The target is a MaoC-like domain-containing protein from Eubacteriales.

Target sequence: MNEKEKNVQSIPMGQKAYYSKTISEADVTLFAGITGDSQPLSTNAEFAAATSAGRCAVQSELLASYTWPVSTEIASPGAVTIDQELTFYKPVYVGDTITVVGEVTRKVLEKKYVYVRTTVYNQNDEIVADGYVRELMQVH

Starting nanobody, numbered sequentially along its chain: QLQLVESGGGLVQAGGSMRLSCAASRNIVYYSAGWHRQAPGKQRELVAKIFGGVPVYADSVKGRFTISRDNTKNTVYLQMNSLKVEDTAVYYCAAFDFGSNKTYWGQGTQVTVSS

The predicted pose of the binder on its target:
Amino acid sequence: MNEKEKNVQSIPMGQKAYYSKTISEADVTLFAGITGDSQPLSTNAEFAAATSAGRCAVQSELLASYTWPVSTEIASPGAVTIDQELTFYKPVYVGDTITVVGEVTRKVLEKKYVYVRTTVYNQNDEIVADGYVRELMQVH
Amino acid sequence: QLQLVESGGGLVQAGGSMRLSCAASRNIVYYSAGWHRQAPGKQRELVAKIFGGVPVYADSVKGRFTISRDNTKNTVYLQMNSLKVEDTAVYYCAAFDFGSNKTYWGQGTQVTVSS
């Protein structure tokens, strides 16, 4: 199989990808079910209503998972994510619309690494999270 | 140095409809683009914006206004239906560049809804 167009050389420096979603209560509930973590701040509307925000908070790892469509667009097929770092600056709540921006910022040819910066914005154009993923490009 | 030019404003009777257009001076496919408005004596507020096919609306306009864009024409549209006197404002086109974190603004177009 010839995958040279999807290898570390073929992915241009500075390539961008974008993903937007309005986060639903269903997303948060399904993620809580998958992880087994049903903490009330994210899954109990009555508990969340008593907080200053008044709405359920989106789990940080669910927010991080929305960076995957971006890295997939840039590096798929044949990439495996081997490292991810994300710093969370602001809470995100059910009903918020997020936009993830990915950008190729570094390549290491001999190791077949592609680094994608992943920045998450809310509907108010504020950065809520920032970090990167490291993709290992696999010929197969 | 993105330039945005609004058109389509004017006077309309309550219950009527109006369509605003915003022409961009270059490709804005990777911008969050939309509309804010400012009524006399009030702060500028978001009306609607759209990126990647995902719209955001102010609660006061949901169900009455529809935002869309035509990336081949570098143009953003706001269809305003069931207009109310409260919708009277100067409407500004805005585009947010995720790369630079900068917002570009148009000069505004007046929408006046008469009772």
């Amino acid at each position: 199989m010839n995958e040279k167009e999807k290898n570390v050389q073929s992915i241009p420096m500075g390539q961008k990808a974008y993903y937007s979603k309005t986060i639903s209560e269903a997303d948060v509930t399904l993620f809580a079910g998958i992880t087994g973590d049903s903490q009330p701040l994210s899954t109990n509307a009555e508990f969340a209503a008593a907080t200053s925000a008044g709405r359920c908070a989106v789990q940080s790892e669910l927010l991080a998972s929305y960076t995957w469509p971006v890295s997939t667009e840039i590096a798929s097929p044949g990439a495996v994510t081997i490292d991810q770092e994300l710093t969370f600056y602001k809470p995100v709540y059910v009903g918020d619309t997020i936009t993830v921006v990915g950008e190729v910022t570094r390549k290491v040819l001999e190791k077949k690494y592609v680094y994608v910066r992943t920045t998450v914005y809310n509907q108010n154009d504020e950065i809520v999270a920032d970090g990167y993923v490291r993709e290992l490009m696999q010929v197969h | 140095q993105l330039q945005l030019v609004e058109s389509g404003g004017g006077l309309v009777q309550a219950g009527g409809s109006m369509r605003l257009s915003c022409a961009a001076s270059r490709n804005i496919v990777y911008y969050s683009a939309g509309w804010h408005r400012q009524a006399p004596g009030k702060q500028r507020e978001l009306v609607a914006k759209i990126f990647g096919g995902v719209p955001v609306y102010a609660d006061s306009v949901k169900g009455r206004f529809t935002i869309s864009r035509d990336n081949t024409k570098n143009t953003v549209y706001l269809q305003m239906n069931s207009l109310k006197v409260e919708d009277t404002a100067v409407y500004y086109c805005a585009a947010f560049d995720f790369g630079s974190n900068k917002t570009y603004w148009g000069q505004g177009t007046q929408v006046t809804v008469s009772s």

All structures and binding effects here are computed, not measured, and may be mistaken.

## Mutant 1

Y30D + F96I + G99P ranks far worse than the starting design, with no reliable binding pose. Originally, binder Tyr30 in CDR1 rests on target Tyr18, while in CDR3 Phe96 meets target Tyr121 and Asp125 and Gly99 grazes target Lys16. Losing two rings or stiffening the loop with proline could each be responsible.

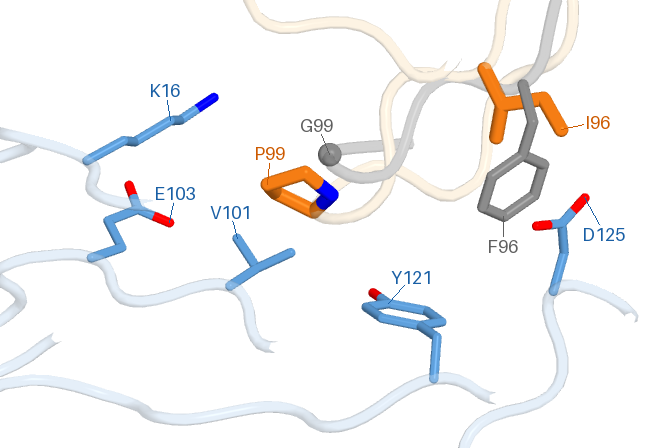
G99P and F96I near target Lys16, Tyr121 and Asp125, with old side chains gray, new ones orange and target residues blue. The close-ups each come from a single predicted structure, whose polar contacts are dashed; the discussion ignores those that don't recur across predictions.

## Mutant 2

Y30F + F51I greatly reduces predicted binding and leaves the pose uncertain. Binder Phe51 in CDR2 normally covers target Tyr18 and Thr99. Position 30 loses only a hydroxyl, so trading the flat ring at 51 for a branched chain seems the likelier cause.

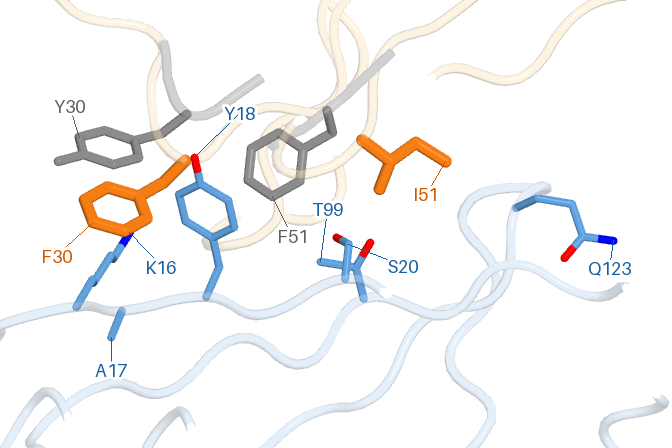
F51I and Y30F beside target Tyr18 and Thr99.

## Mutant 3

F98I + N101L is predicted to be very harmful. In the starting CDR3, Phe98 lies across target Tyr18, Thr99, Val101 and Tyr121, and both its backbone and binder Asn101 hydrogen-bond to that Tyr121. No convincing complex forms, perhaps because isoleucine covers less of these strands and leucine's side chain cannot hydrogen-bond.

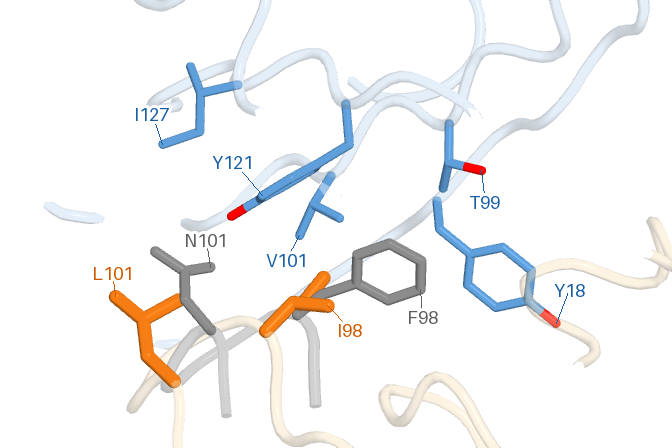
F98I and N101L with target Tyr18, Val101, Tyr121 and Ile127.

## Mutant 4

With F51H + F96K + F98H, predicted binding falls sharply. The three binder phenylalanines that cover the target from Tyr18 across to Tyr121 all become polar or charged, and the nanobody cannot be placed reliably. Histidine keeps a ring, but probably one too small and polar for this surface.

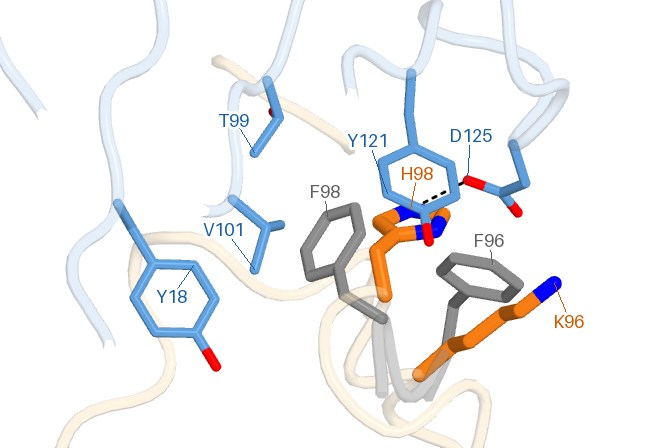
F98H and F96K against target Tyr18, Val101, Tyr121 and Asp125.

## Mutant 5

V54T + S100E + N101T ranks much worse. Beforehand, binder Val54 in CDR2 touches target Ser20, binder Ser100 has no steady partner, and binder Asn101 bonds to target Tyr121. The pose becomes uncertain even with every phenylalanine intact, which suggests that the surrounding positions matter too, though the contacts single out no cause.

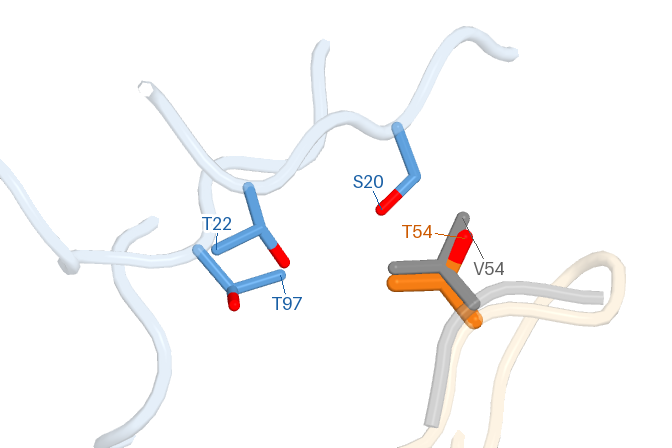
V54T near target Ser20, Thr22 and Thr97.

## Mutant 6

Predicted binding is strongly reduced by F98S + G99Q, which yields no dependable pose. Serine cannot span the target strands as binder Phe98 does. Glutamine in place of the glycine near target Lys16 may also restrict how CDR3 bends.

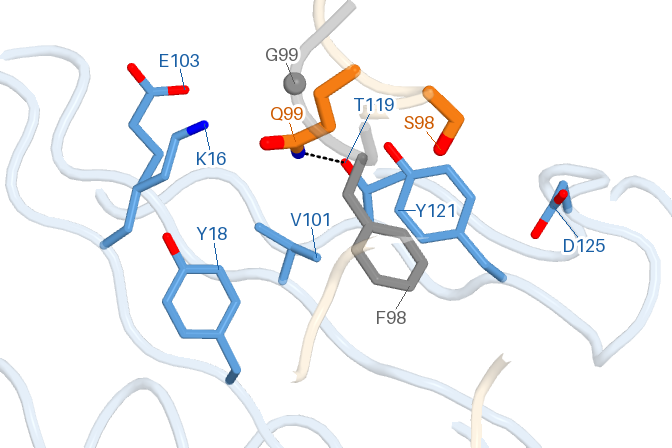
F98S and G99Q with target Lys16, Tyr18, Val101 and Tyr121.

## Mutant 7

F51S + V54W + F98M ranks far below the running best, still the starting design. Both binder rings on target Tyr18 and Thr99 disappear, and a bulky tryptophan replaces the valine beside target Ser20. Either lost packing or crowding could explain why no clear pose emerges.

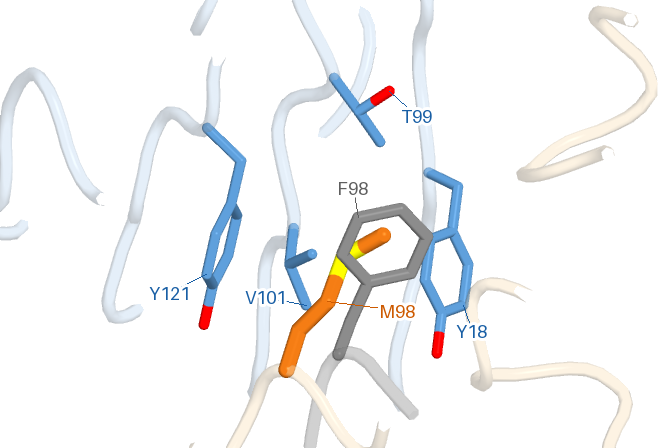
F98M facing target Tyr18, Thr99, Val101 and Tyr121.

## Mutant 8

The prediction for Y30W + V54L + F96N is a large loss of binding. The binder side chains facing target Tyr18 and Ser20 grow, while the ring on target Tyr121 and Asp125 becomes a small amide. Losing that ring is a plausible cause, but the new pose is too uncertain to tell.

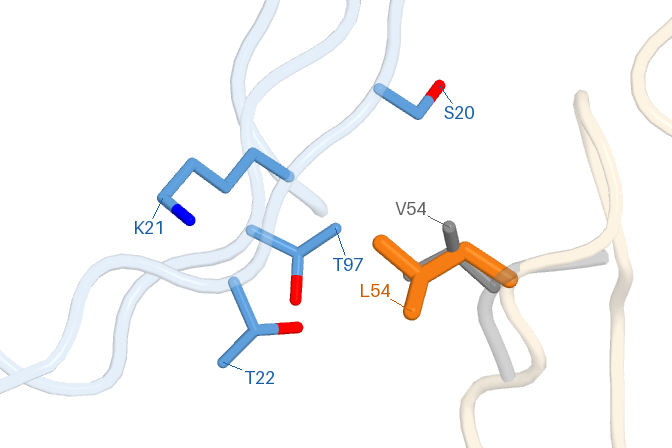
V54L beside target Ser20, Lys21, Thr22 and Thr97.

## Mutant 9

Y30L + V56S + N101R ranks far better and becomes the running best, carrying all three swaps forward. Binder Leu30 still rests on target Tyr18, so a ring seems unnecessary there. In CDR2, Ser56 keeps valine's contact with target Thr97 but gives up target Gln123, which the binder's framework Leu46 now touches.

Binder Arg101 retains the hydrogen bond to target Tyr121 and adds packing against target Ile127. Its long chain and polar tip may suit this mixed site well enough to offset the like charge of nearby target Arg117, although no swap is tested alone.

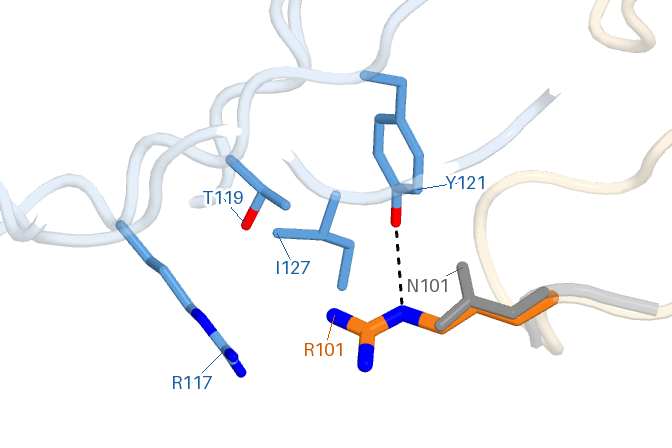
N101R among target Arg117, Thr119, Tyr121 and Ile127.

## Mutant 10

F96L + F98T is predicted to be severely harmful. In the new running best, both binder rings press on target Tyr121, with Phe98 also covering target Thr99 and Val101. The smaller replacements give no trustworthy pose, presumably because they leave this central patch underfilled.

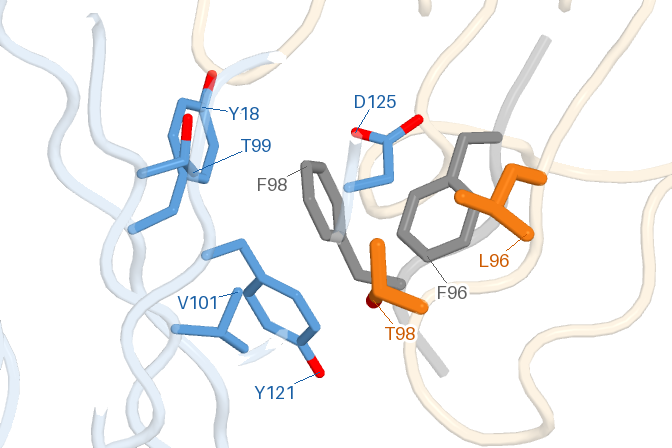
F98T and F96L near target Thr99, Val101, Tyr121 and Asp125.

## Mutant 11

V54I + F96R + R101K lowers predicted binding greatly, and the pose is unresolved. Isoleucine adds bulk where binder Val54 meets target Ser20 and Lys21, and lysine may not reproduce arginine's bond to target Tyr121. Arginine at 96 could in principle pair with target Asp125, but any such attraction fails to rescue this mutant.

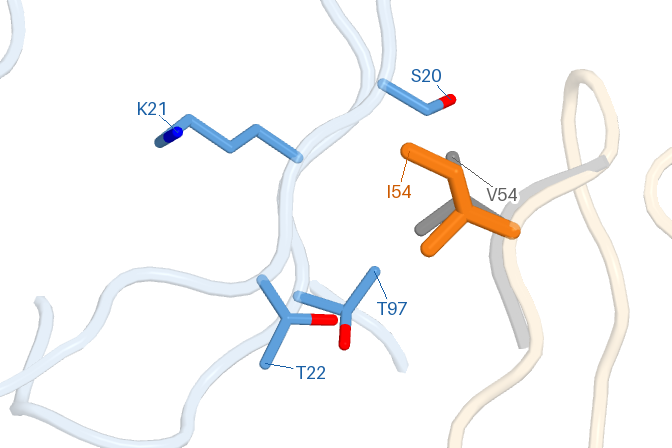
V54I, laid onto the earlier design's pose, near target Ser20 and Lys21.

## Mutant 12

F51M + G99D ranks far worse. Binder Met51 holds target Tyr18 but loses the ring's contact with target Thr99, while binder Asp99 forms a salt bridge with target Lys16. Binder Ser32 also gains a hydrogen bond to target Asp125, and binder Phe98 regains target Tyr18. The missing ring at 51 may outweigh all these additions.

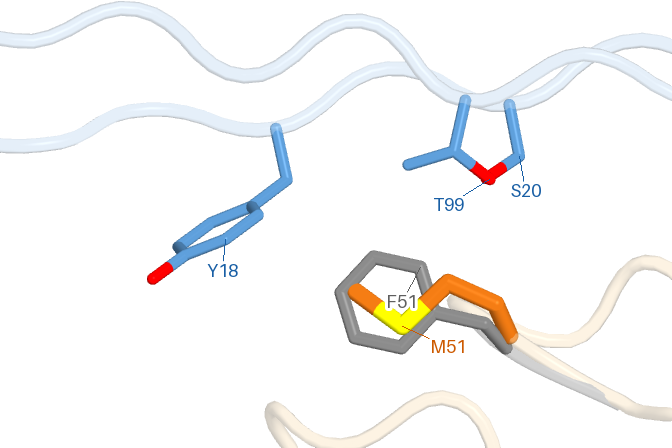
F51M against target Tyr18, Ser20 and Thr99.

## Mutant 13

For F96T + R101Y, predicted binding is much reduced, and no credible pose remains. Threonine removes the binder's ring from target Tyr121 and Asp125, and a rigid tyrosine replaces the flexible arginine reaching target Ile127. A ring at 101 apparently cannot make up for one lost at 96.

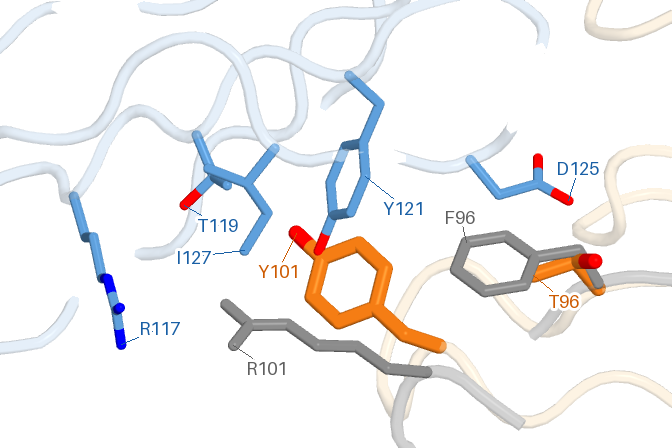
R101Y and F96T, laid onto the earlier design's pose, near target Arg117, Tyr121, Asp125 and Ile127.

## Mutant 14

F98W + G99I comes out far worse in the ranking, without a settled pose. Tryptophan is aromatic but may be too large for binder Phe98's place on target Thr99, Val101 and Tyr121. Alternatively, a branched residue replacing the neighboring glycine may distort the loop.

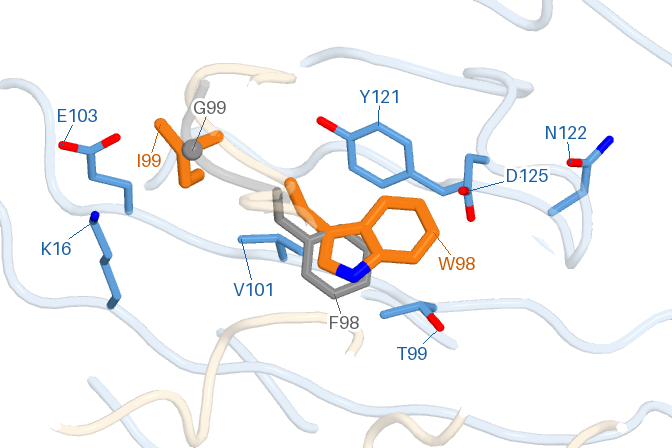
F98W and G99I with target Lys16, Thr99, Val101 and Tyr121.

## Mutant 15

S56Y + G99D improves predicted binding, and both swaps join the running best. Binder Tyr56 keeps serine's contact with target Thr97 and extends to target Gln123. Binder Asp99 pairs its negative charge with target Lys16, which glycine only brushed. Either swap may contribute, and G99D's presence here points to F51M as the likelier problem in mutant 12.

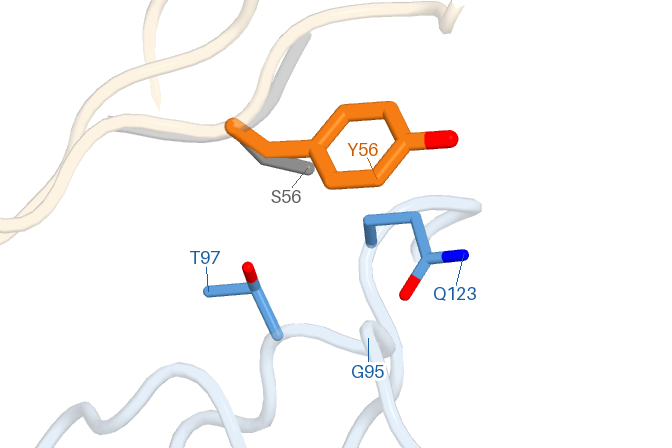
S56Y beside target Gly95, Thr97 and Gln123.

## Mutant 16

P55S + F96H + F98Y is predicted to do substantial harm. Binder position 55 only skims target Thr22 and Thr97 before and after. Binder His96 keeps target Asp125 but loses target Tyr121. Binder Tyr98 preserves phenylalanine's packing and adds a hydrogen bond to that aspartate, while binder Asp99 gains packing on target Lys16. The lost ring contact, added polarity or a looser CDR2 may outweigh these gains.

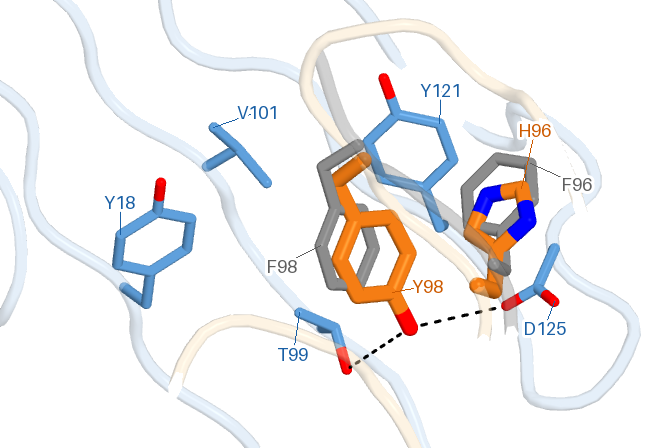
F98Y and F96H near target Thr99, Val101, Tyr121 and Asp125.

## Mutant 17

Y56L + F98L ranks much worse and has no well-defined pose. Leucine is hydrophobic, but probably lacks binder Tyr56's reach across target Thr97 and Gln123, or binder Phe98's broad face against target Thr99, Val101 and Tyr121.

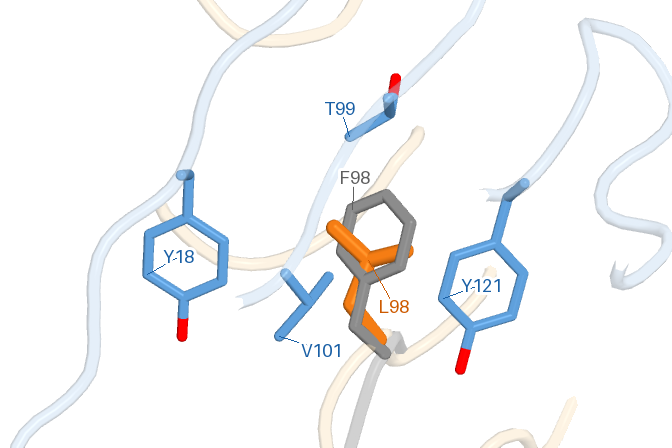
F98L facing target Tyr18, Thr99, Val101 and Tyr121.

## What the target wants

The best design overall is mutant 15, which differs from the start by Y30L + V56Y + G99D + N101R. It ranks far better than the start and has a confidently predicted interface.

Final sequence: QLQLVESGGGLVQAGGSMRLSCAASRNIVLYSAGWHRQAPGKQRELVAKIFGGVPYYADSVKGRFTISRDNTKNTVYLQMNSLKVEDTAVYYCAAFDFDSRKTYWGQGTQVTVSS

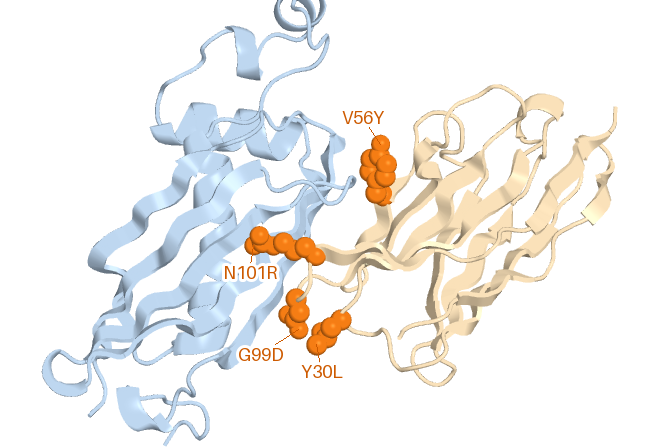
The final complex, with the target pale blue, the binder pale orange and side chains that differ from the start as orange spheres.

The predictions favor a core of binder phenylalanines on the target's strands: Phe51 on Tyr18 and Thr99, Phe98 on Thr99, Val101 and Tyr121, and Phe96 on Tyr121 and the adjoining loop's Asp125. Every mutant that changes one of these rings ranks far worse, though always with other swaps present.

Around that core, the favored binder has hydrophobic Leu30 on target Tyr18, compact Val54 by target Ser20 and Lys21, and aromatic Tyr56 across target Thr97 and Gln123. Binder Lys49 and Asp99 supply opposite charges for target Asp125 and Lys16, respectively. Binder Arg101 provides a long hydrogen-bonding side chain for target Tyr121 and Ile127. The retained swaps arrive in groups, so their individual shares are unknown.

The predictions argue against shrinking, enlarging or adding polarity to the three rings, even when a new hydrogen bond appears, and they give no support for replacing Val54. They favor keeping that core and adding packing and complementary charge at its edges.